# Fitting a nanobody to a helix-and-loop surface of a DUF7344 protein

The nanobody covered a patch formed by two helices and the loop between them on a DUF7344 domain-containing protein from Natronolimnobius. Hydrophobic side chains and exposed backbone lay there among charged, mostly acidic residues.

Target sequence: MNNQYGSIEDLEQATLDESIDDVLRLLAQPYVRTTIRTLYSRPDTTVEQIAVVTAGSVAVTDDHITTKEEFDEIQLHLYHATLPRLERYGWIDFDYEADTVTETGIPDPIYAFLGVDMDE

Starting nanobody: QVQLQESGGGLVQAGDSLRLSCAASGRNLSNWVMGWFRQAPGKEREFVAASLLINLVADSVKGRFTISRNNAKNTVYLQMNSLKPEDTAVYYCVADEDLGLSLVDDPDYYDYWGQGTQVTVSS

In silico complex, binder last:
């Protein structure tokens, strides 16, 4: 019985309009996770700030120095894949012209699944 | 009004290390982009490194050069290891108050430039 931290059931309840497999596949992407973590701390943020957090997360292995090319690749991935996908879920509002990202509906169980601190 | 002063250039042998410093005066640059460009004779200015919330380097110096800063001293540093003759250039310290990280490699977007310090790497 694989249950019972409750986290899968909590995700299923929170994401009723989406396949749980699709949600888990989404959350398996590191850029999605860093974006969601950034939005927990800063519900109104920028693509650049998300990219900075993402680059720092990748550089955690200590000797990795981010090149400008690598930073640009992170930004392109955010613009083309990560942010549009999160917006499709209704979880963020992504304004291309202002380069802003606003949290609009990320369910609390998503944050809990990712291990962010849920105290208000 | 900001002034940037580089130091630490000189003549070294291939394989040597060198550390450049750039001291800023006039304003506190803690929240500014600070970085380095270089220009070899007859070539365009080339991005080397920039520091703000994170540090970025040019791909051509990855693994050899490191940028760091000391905000209390209003100073940015470029540590250059495993120097090669093709690193020979005048190295310029640069700074800008409002520059986004996506533009750090475009020399036309920096308002402030140092005088430059010569680095020469002999075979």
């Amino acid at each position: 019985m694989n249950n019972q931290y409750g986290s899968i059931e909590d995700l299923e309840q929170a994401t009723l309009d989406e396949s749980i497999d699709d949600v888990l596949r989404l959350l398996a992407q590191p850029y999605v996770r860093t974006t969601i973590r950034t939005l927990y701390s800063r519900p109104d943020t920028t693509v650049e700030q998300i990219a900075v957090v993402t680059a720092g997360s990748v550089a955690v292995t200590d000797d990795h120095i981010t090149t400008k090319e690598e930073f640009d690749e992170i930004q392109l991935h955010l613009y083309h894949a990560t942010l549009p996908r999160l917006e499709r879920y209704g979880w963020i509002d992504f304004d291309y012209e202002a380069d802003t990202v606003t949290e609009t509906g990320i369910p609390d169980p998503i944050y809990a699944f990712l291990g962010v601190d849920m105290d208000e | 009004q900001v002034q940037l002063q580089e130091s630490g250039g000189g003549l070294v042998q291939a394989g040597d290390s060198l550390r450049l410093s750039c001291a800023a005066s006039g304003r506190n640059l803690s929240n500014w982009v600070m970085g380095w460009f270089r220009q070899a004779p007859g070539k365009e200015r080339e991005f080397v490194a920039a520091s703000l919330l994170i540090n970025l380097v040019a791909d051509s110096v990855k693994g050899r050069f490191t940028i760091s800063r000391n905000n209390a001293k209003n100073t940015v540093y470029l540590q250059m290891n495993s120097l090669k003759p093709e690193d020979t250039a005048v190295y310029y310290c640069v700074a800008d108050e409002d520059l986004g990280l996506s533009l750090v490699d475009d020399p036309d977007y920096y308002d402030y430039w140092g005088q430059g310090t010569q680095v020469t790497v002999s075979s």

All structures and binding outcomes here were computed, not measured. Nanobody residues are numbered sequentially along the chain.

At the start, the binder's CDR2 ran along the target loop and reached Val52 and Phe71 on the helices. CDR3 met target Glu48, Lys68 and Phe71, while framework Lys62 formed a salt bridge with target Glu70.

## Round 1: N55L + V57W

In CDR2, Asn55 grazed target Thr66, while Val57 rested on target Ile65 and Thr67 and paired its backbone with Thr66 and Lys68. Predicted binding by this variant trailed far behind the starting design.

No reliable pose emerged, and both substitutions were dropped. Tryptophan may have been too bulky where the backbones ran so close.

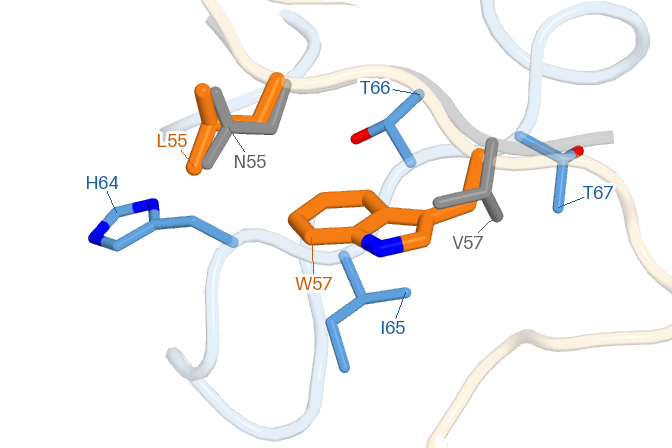
N55L and V57W beside target His64 to Thr67, with old side chains gray, new ones orange and target residues blue. Only one of the repeated predictions is pictured each time, with dashes for its possible hydrogen bonds; the text counts only contacts that most of the models share.

## Round 2: L53F + D59S

Binder Leu53 lay against target Val52, and Asp59, also in CDR2, sat near the like-charged target Glu69. With these substitutions, the binder was predicted to grip better, and both were kept.

Phe53 only brushed Val52, but Ser59 hydrogen-bonded to Glu69. Trading repulsion for a hydrogen bond was the likelier benefit, even though binder Asp105 now approached target Asp72.

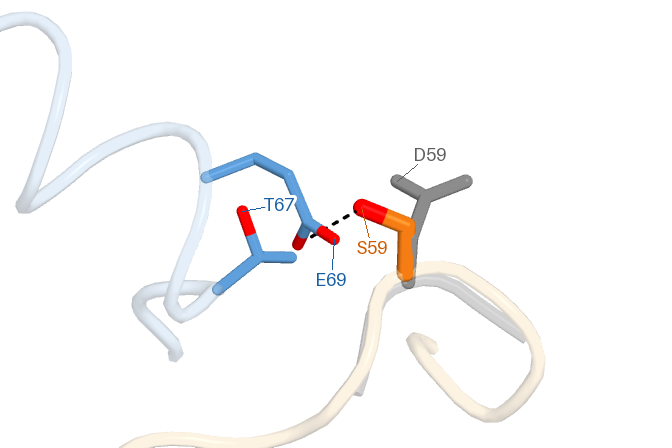
D59S beside target Thr67 and Glu69.

## Round 3: L52R + F53E

In CDR2, Leu52 had no consistent partner and Phe53 skimmed target Val52. The model indicated improved binding, making this the best design so far.

Arg52 formed a salt bridge with target Glu48. Glu53 settled against Val52, though its charge also lay near Glu48. The bridge and closer packing probably outweighed that repulsion.

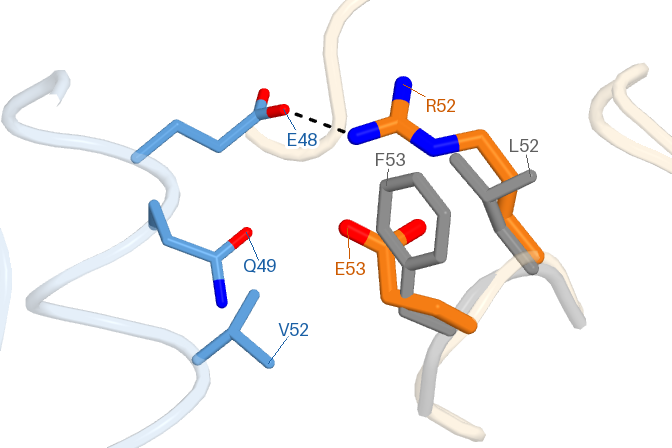
L52R and F53E beside target Glu48, Gln49 and Val52.

## Round 4: R52H + S59N

Binder Arg52 paired with target Glu48, and Ser59 hydrogen-bonded to target Glu69. Taking on these substitutions brought a predicted loss of binding, so neither was kept.

His52 found no lasting contact, and Asn59 only grazed target Thr67 and Glu69. Histidine, shorter and mostly neutral, was presumably a poor stand-in for arginine, though either loss could have mattered.

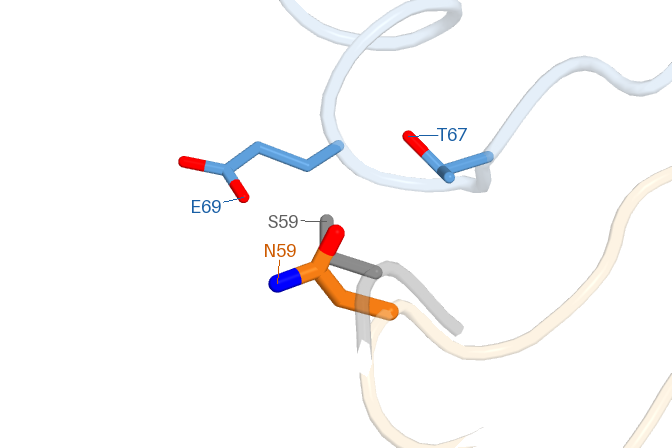
S59N beside target Thr67 and Glu69.

## Round 5: E53D + N55L + L103D

Binder Glu53 touched target Val52 near Glu48, Asn55 skimmed target His64 and Thr66, and Leu103 in CDR3 brushed target Lys68. The modelled complex bound more tightly than the best design so far, and all three substitutions were carried forward.

Asp53 kept the Val52 contact without crowding Glu48. Leu55 packed against target Ile65 and paired its backbone with Thr66. Asp103 had no regular partner, while binder Ser102 gained a hydrogen bond to target Gln75. Reduced repulsion and a closer fit along the loop plausibly both helped.

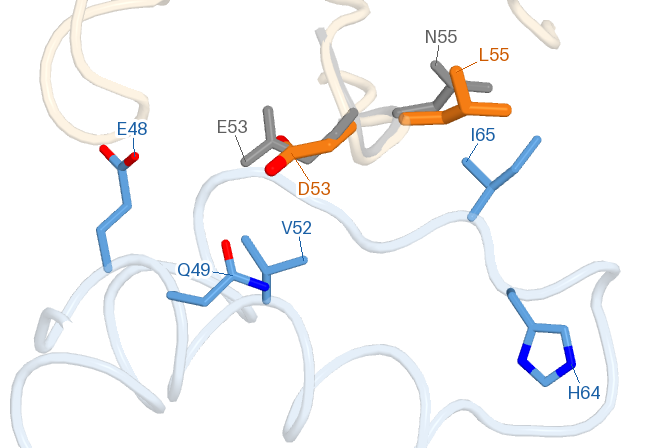
E53D and N55L beside target Glu48, Val52, His64 and Ile65.

## Round 6: L55I + L101I

Binder Leu55 held target Ile65 and Thr66. Leu101 in CDR3 lay against target Glu48 and Phe71, with a backbone hydrogen bond to Glu48. Predicted binding worsened sharply, and the round 5 design stayed.

Ile55 lost the backbone pairing and scarcely reached Ile65, whereas Ile101 kept its partners. Branching next to the backbone may have fitted poorly at position 55, although a subtler cost at 101 could not be excluded.

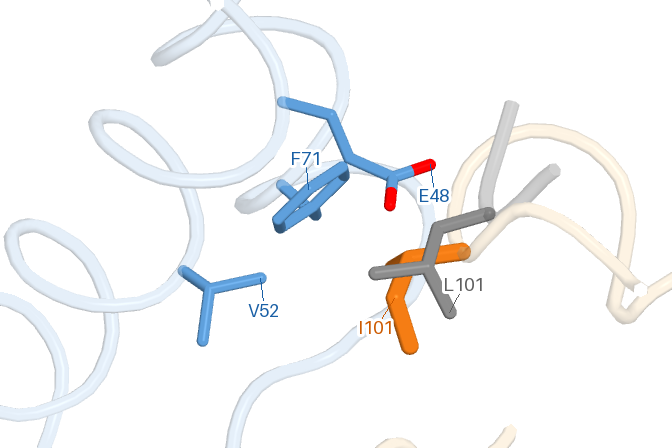
L101I beside target Glu48, Val52 and Phe71.

## Round 7: D53K + L55K + L101F

Binder Asp53 touched target Val52, Leu55 lay along the loop, and Leu101 spanned target Glu48 and Phe71. Computed binding fell far short of the best design so far.

Lys55 gained a salt bridge with target Asp63, and Phe101 packed against target Val52 and Phe71. However, Lys53 hardly met Val52, and binder Arg52 lost its bridge to Glu48. A nearby positive charge or the larger ring may have displaced the arginine.

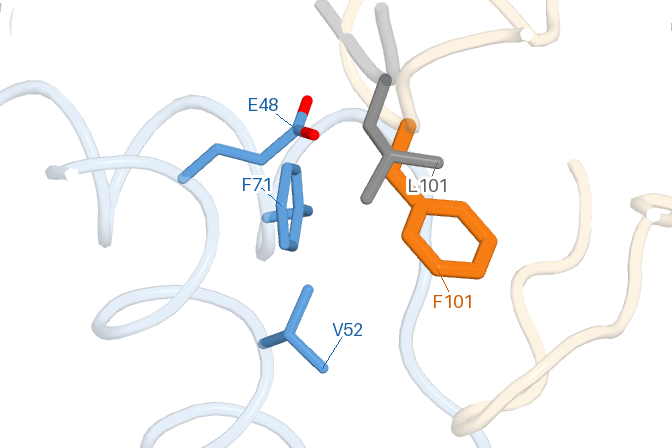
L101F beside target Glu48, Val52 and Phe71.

## Round 8: L56F + L101E

Binder Leu56, in CDR2, and Leu101 shared target Phe71, also touching target Thr66 and Glu48 respectively. With this pair, the binder's predicted grip was much worse.

Both new side chains still reached Phe71, but the Arg52 salt bridge disappeared, and binder Val57 lost its contacts with target Thr67 and Lys68. Glu101 probably paid for placing a charge between hydrophobic residues and Glu48, while Phe56 may have nudged CDR2 aside.

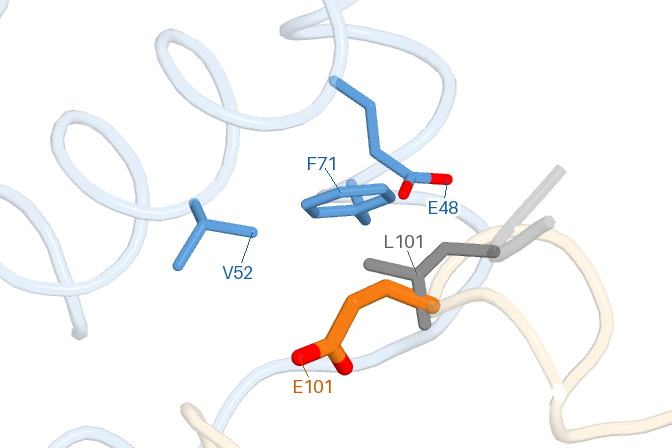
L101E beside target Glu48, Val52 and Phe71.

## Round 9: I54L + L55I

Ile54 in CDR2 bridged target Val52 and Phe71, and Leu55 engaged target Ile65 and Thr66. The calculation returned impaired binding.

Leu54 kept its partners and added target Ala55, but Ile55 again loosened from the loop. The repeat of round 6 suggested that isoleucine suited binder position 55 poorly.

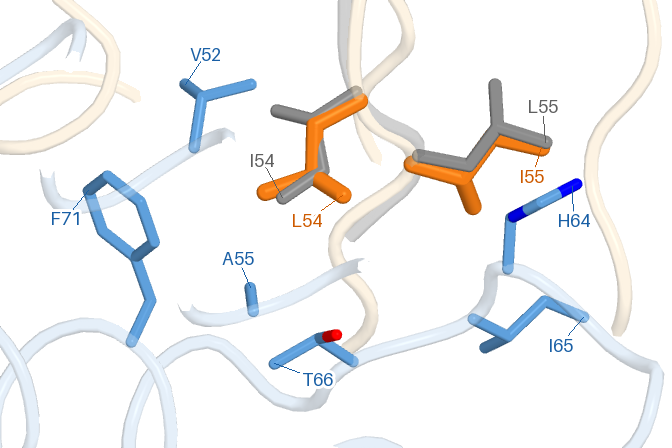
I54L and L55I beside target Val52, Ala55, Ile65, Thr66 and Phe71.

## Round 10: S59K + G100L

Binder Ser59 hydrogen-bonded to target Glu69, and Gly100 in CDR3 grazed target Glu48. Adopting the pair left expected binding about the same, so the round 5 design was retained.

Lys59 only brushed target Thr67 and Glu69, Leu100 stayed peripheral, and binder Ser102 lost its bond to target Gln75. Those hydrogen bonds seemed dispensable, so round 2 may have owed more to removing a negative charge.

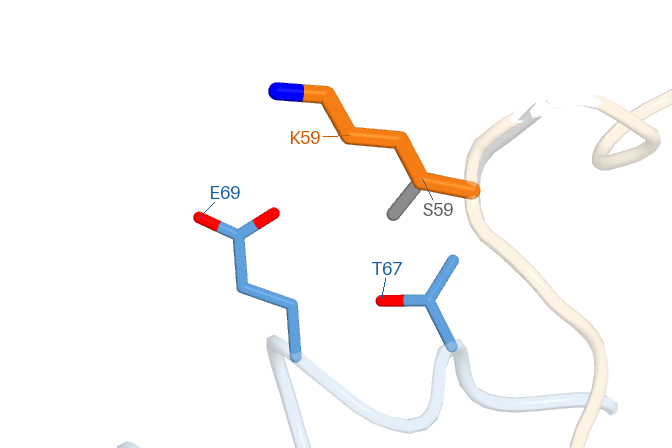
S59K beside target Thr67 and Glu69.

## Round 11: D53L + G100H

Binder Asp53 sat against target Val52, with Gly100 at the edge of target Glu48. The complex was predicted to bind less tightly than the best design so far.

Leu53 only skimmed target Gln49 and Val52, His100 gained nothing, and the Ser102 bond to Gln75 was lost. Since that bond seemed expendable, poorer packing at position 53 was a likelier cause.

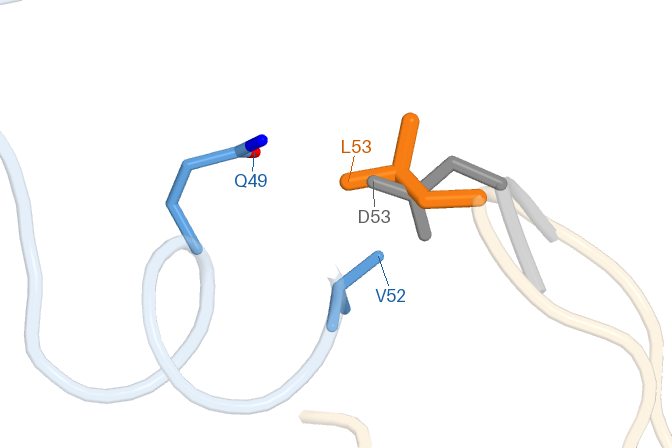
D53L beside target Gln49 and Val52.

## Round 12: D53T + L56A + V104Q

Binder Asp53 touched target Val52, Leu56 covered target Thr66 and Phe71, and Val104 in CDR3 leaned on target Lys68. Modelled binding worsened greatly.

There was no dependable pose to inspect. Shrinking Leu56 and making position 104 polar could both have removed hydrophobic support.

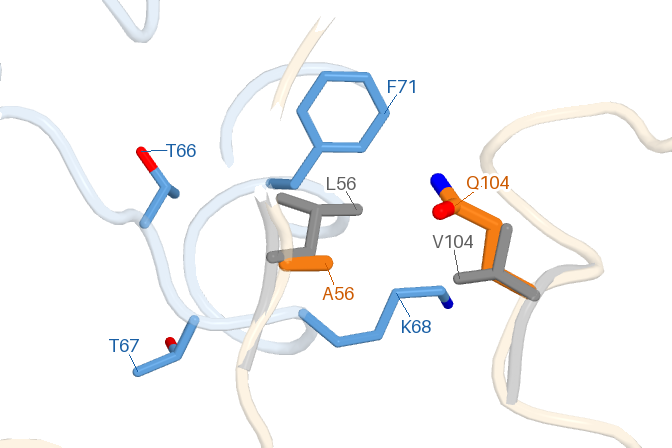
L56A and V104Q, laid onto the earlier design's pose, beside target Thr66, Thr67, Lys68 and Phe71.

## Round 13: S59G + L101N

Binder Ser59 bonded to target Glu69, and Leu101 rested on target Glu48 and Phe71. This variant's predicted binding lagged far behind the best design so far.

Gly59 reached Glu69 through its backbone. Asn101 still touched Phe71 and hydrogen-bonded to Glu48, but binder Arg52 lost its salt bridge. The amide probably covered the ring poorly and may have competed for Glu48.

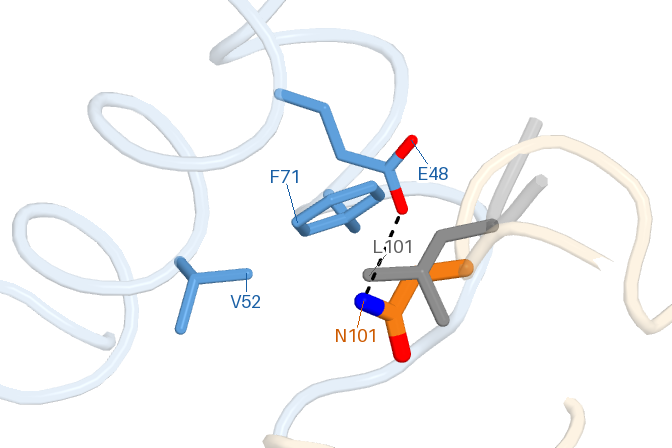
L101N beside target Glu48, Val52 and Phe71.

## Round 14: R52F + S59H + D105L

Binder Arg52 and CDR3's Asp105 formed salt bridges with target Glu48 and Lys68 respectively, and Ser59 bonded to target Glu69. So altered, the binder was expected to grip far worse.

It could not be placed with confidence. Removing both charge pairs at once was a plausible reason.

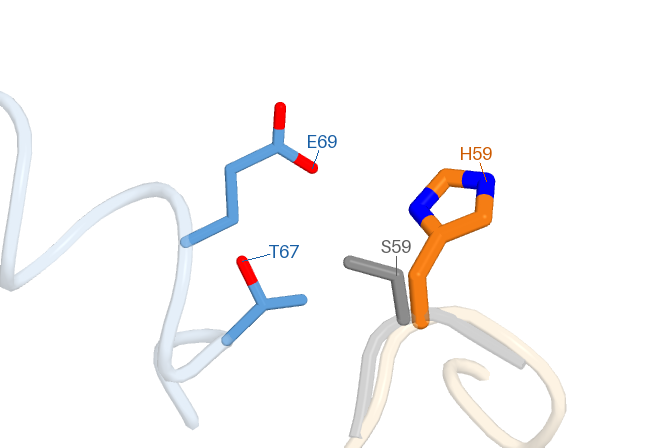
S59H, laid onto the earlier design's pose, beside target Thr67 and Glu69.

## Round 15: L56I + S59P

Binder Leu56 lay on target Thr66 and Phe71, while Ser59 engaged target Glu69. The model reported severely impaired binding.

Ile56 shifted to target Thr67 and Lys68, and Pro59 touched Glu69 without a hydrogen bond. Binder Val57 lost Thr67 and its backbone pairing with Lys68, and Val104 also left Lys68. Both new residues restrict the backbone and may have distorted CDR2.

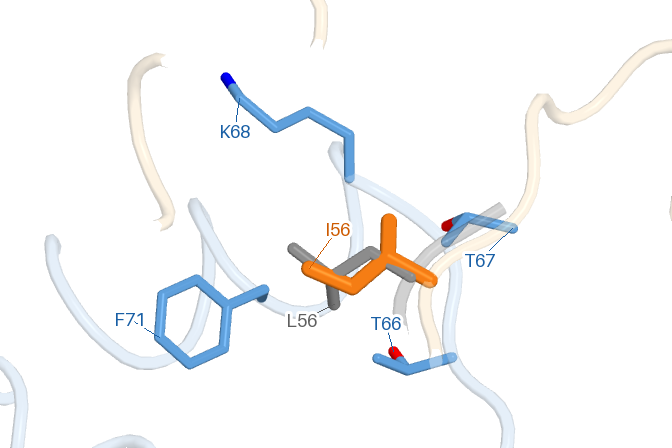
L56I beside target Thr66, Thr67, Lys68 and Phe71.

## Round 16: L55E + S59T

Binder Leu55 met target Ile65 and the Thr66 backbone, and Ser59 bonded to target Glu69. Making these substitutions produced essentially no predicted change, and they were not kept.

Thr59 preserved the hydrogen bond. Glu55 lost the backbone pairing but still lay against Ile65, presumably through its methylene groups, suggesting that the packing mattered more.

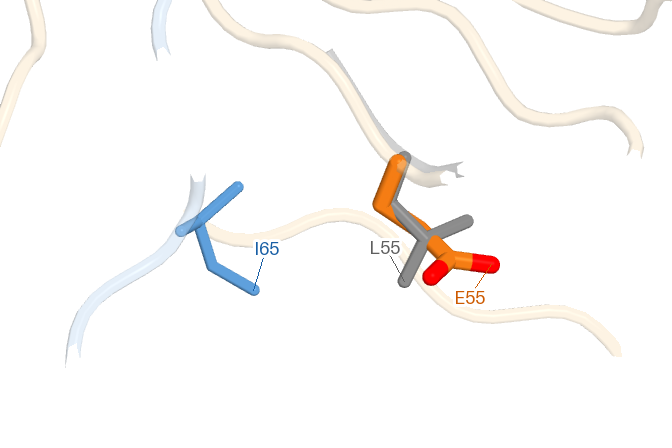
L55E beside target Ile65.

## Round 17: L55F + G100A + S102E

Binder Leu55 sat on the loop, Gly100 grazed target Glu48, and Ser102 bonded to target Gln75 and, through its backbone, Lys68. The computed complex bound about as tightly as the best design so far, which stayed in place.

Phe55 retained target Ile65, Ala100 remained marginal, and Glu102 kept only the backbone bond. These positions appeared fairly tolerant.

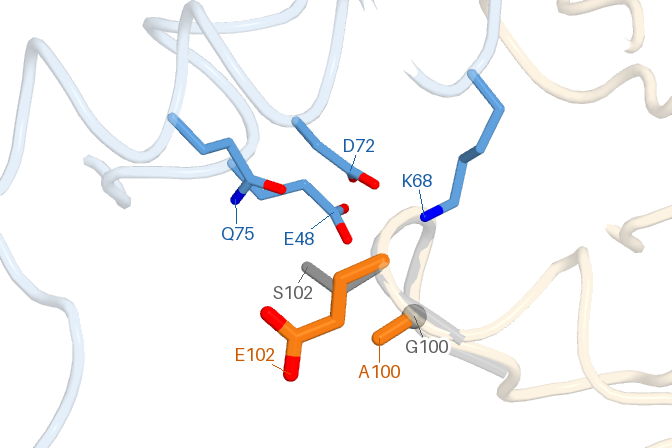
G100A and S102E beside target Glu48, Lys68, Asp72 and Gln75.

## Round 18: L56I + L101G

Binder Leu56 and Leu101 both pressed against target Phe71. Predicted binding deteriorated steeply.

Ile56 touched only target Lys68, and Gly101 kept just its backbone bond to target Glu48. Uncovering Phe71 was the likely cause.

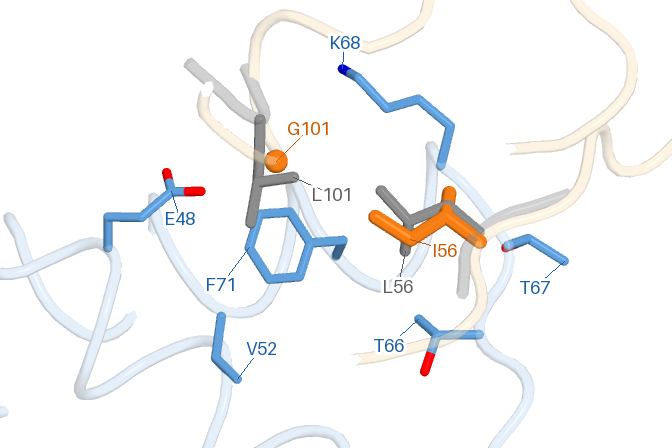
L56I and L101G beside target Glu48, Val52, Thr66, Lys68 and Phe71.

## The final design and what the target wants

The best design overall came from round 5, carrying L52R + L53D + N55L + D59S + L103D relative to the start. It was predicted to bind far better than the starting nanobody, with moderate confidence in the modelled interface.

Final nanobody: QVQLQESGGGLVQAGDSLRLSCAASGRNLSNWVMGWFRQAPGKEREFVAASRDILLVASSVKGRFTISRNNAKNTVYLQMNSLKPEDTAVYYCVADEDLGLSDVDDPDYYDYWGQGTQVTVSS

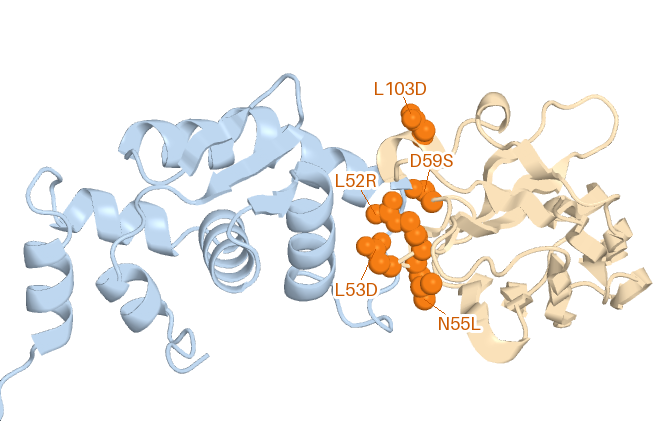
The final complex, with the target pale blue, the binder pale orange and side chains that differ from the start as orange spheres.

No substitution was tested alone, so preferences at single positions remain inferences. The predictions favor a hydrophobic core of binder Ile54, Leu56 and Leu101 around target Phe71, with a compact Val57 pairing its backbone with the target's. Binder position 55 needs a side chain that lies against target Ile65, as leucine, phenylalanine and glutamate did.

Around that core they favor complementary charges, with binder Arg52, Lys62 and Asp105 facing target Glu48, Glu70 and Lys68 respectively. A short Asp53 suits target Val52, and serine, threonine or lysine is acceptable at binder position 59.

They argue against isoleucine at binder position 55, bulk at 57, an acid at 59 and losing the Arg52 bridge. Above all, they favor keeping Leu56 and Leu101, since every variant that replaced either was predicted to bind far worse.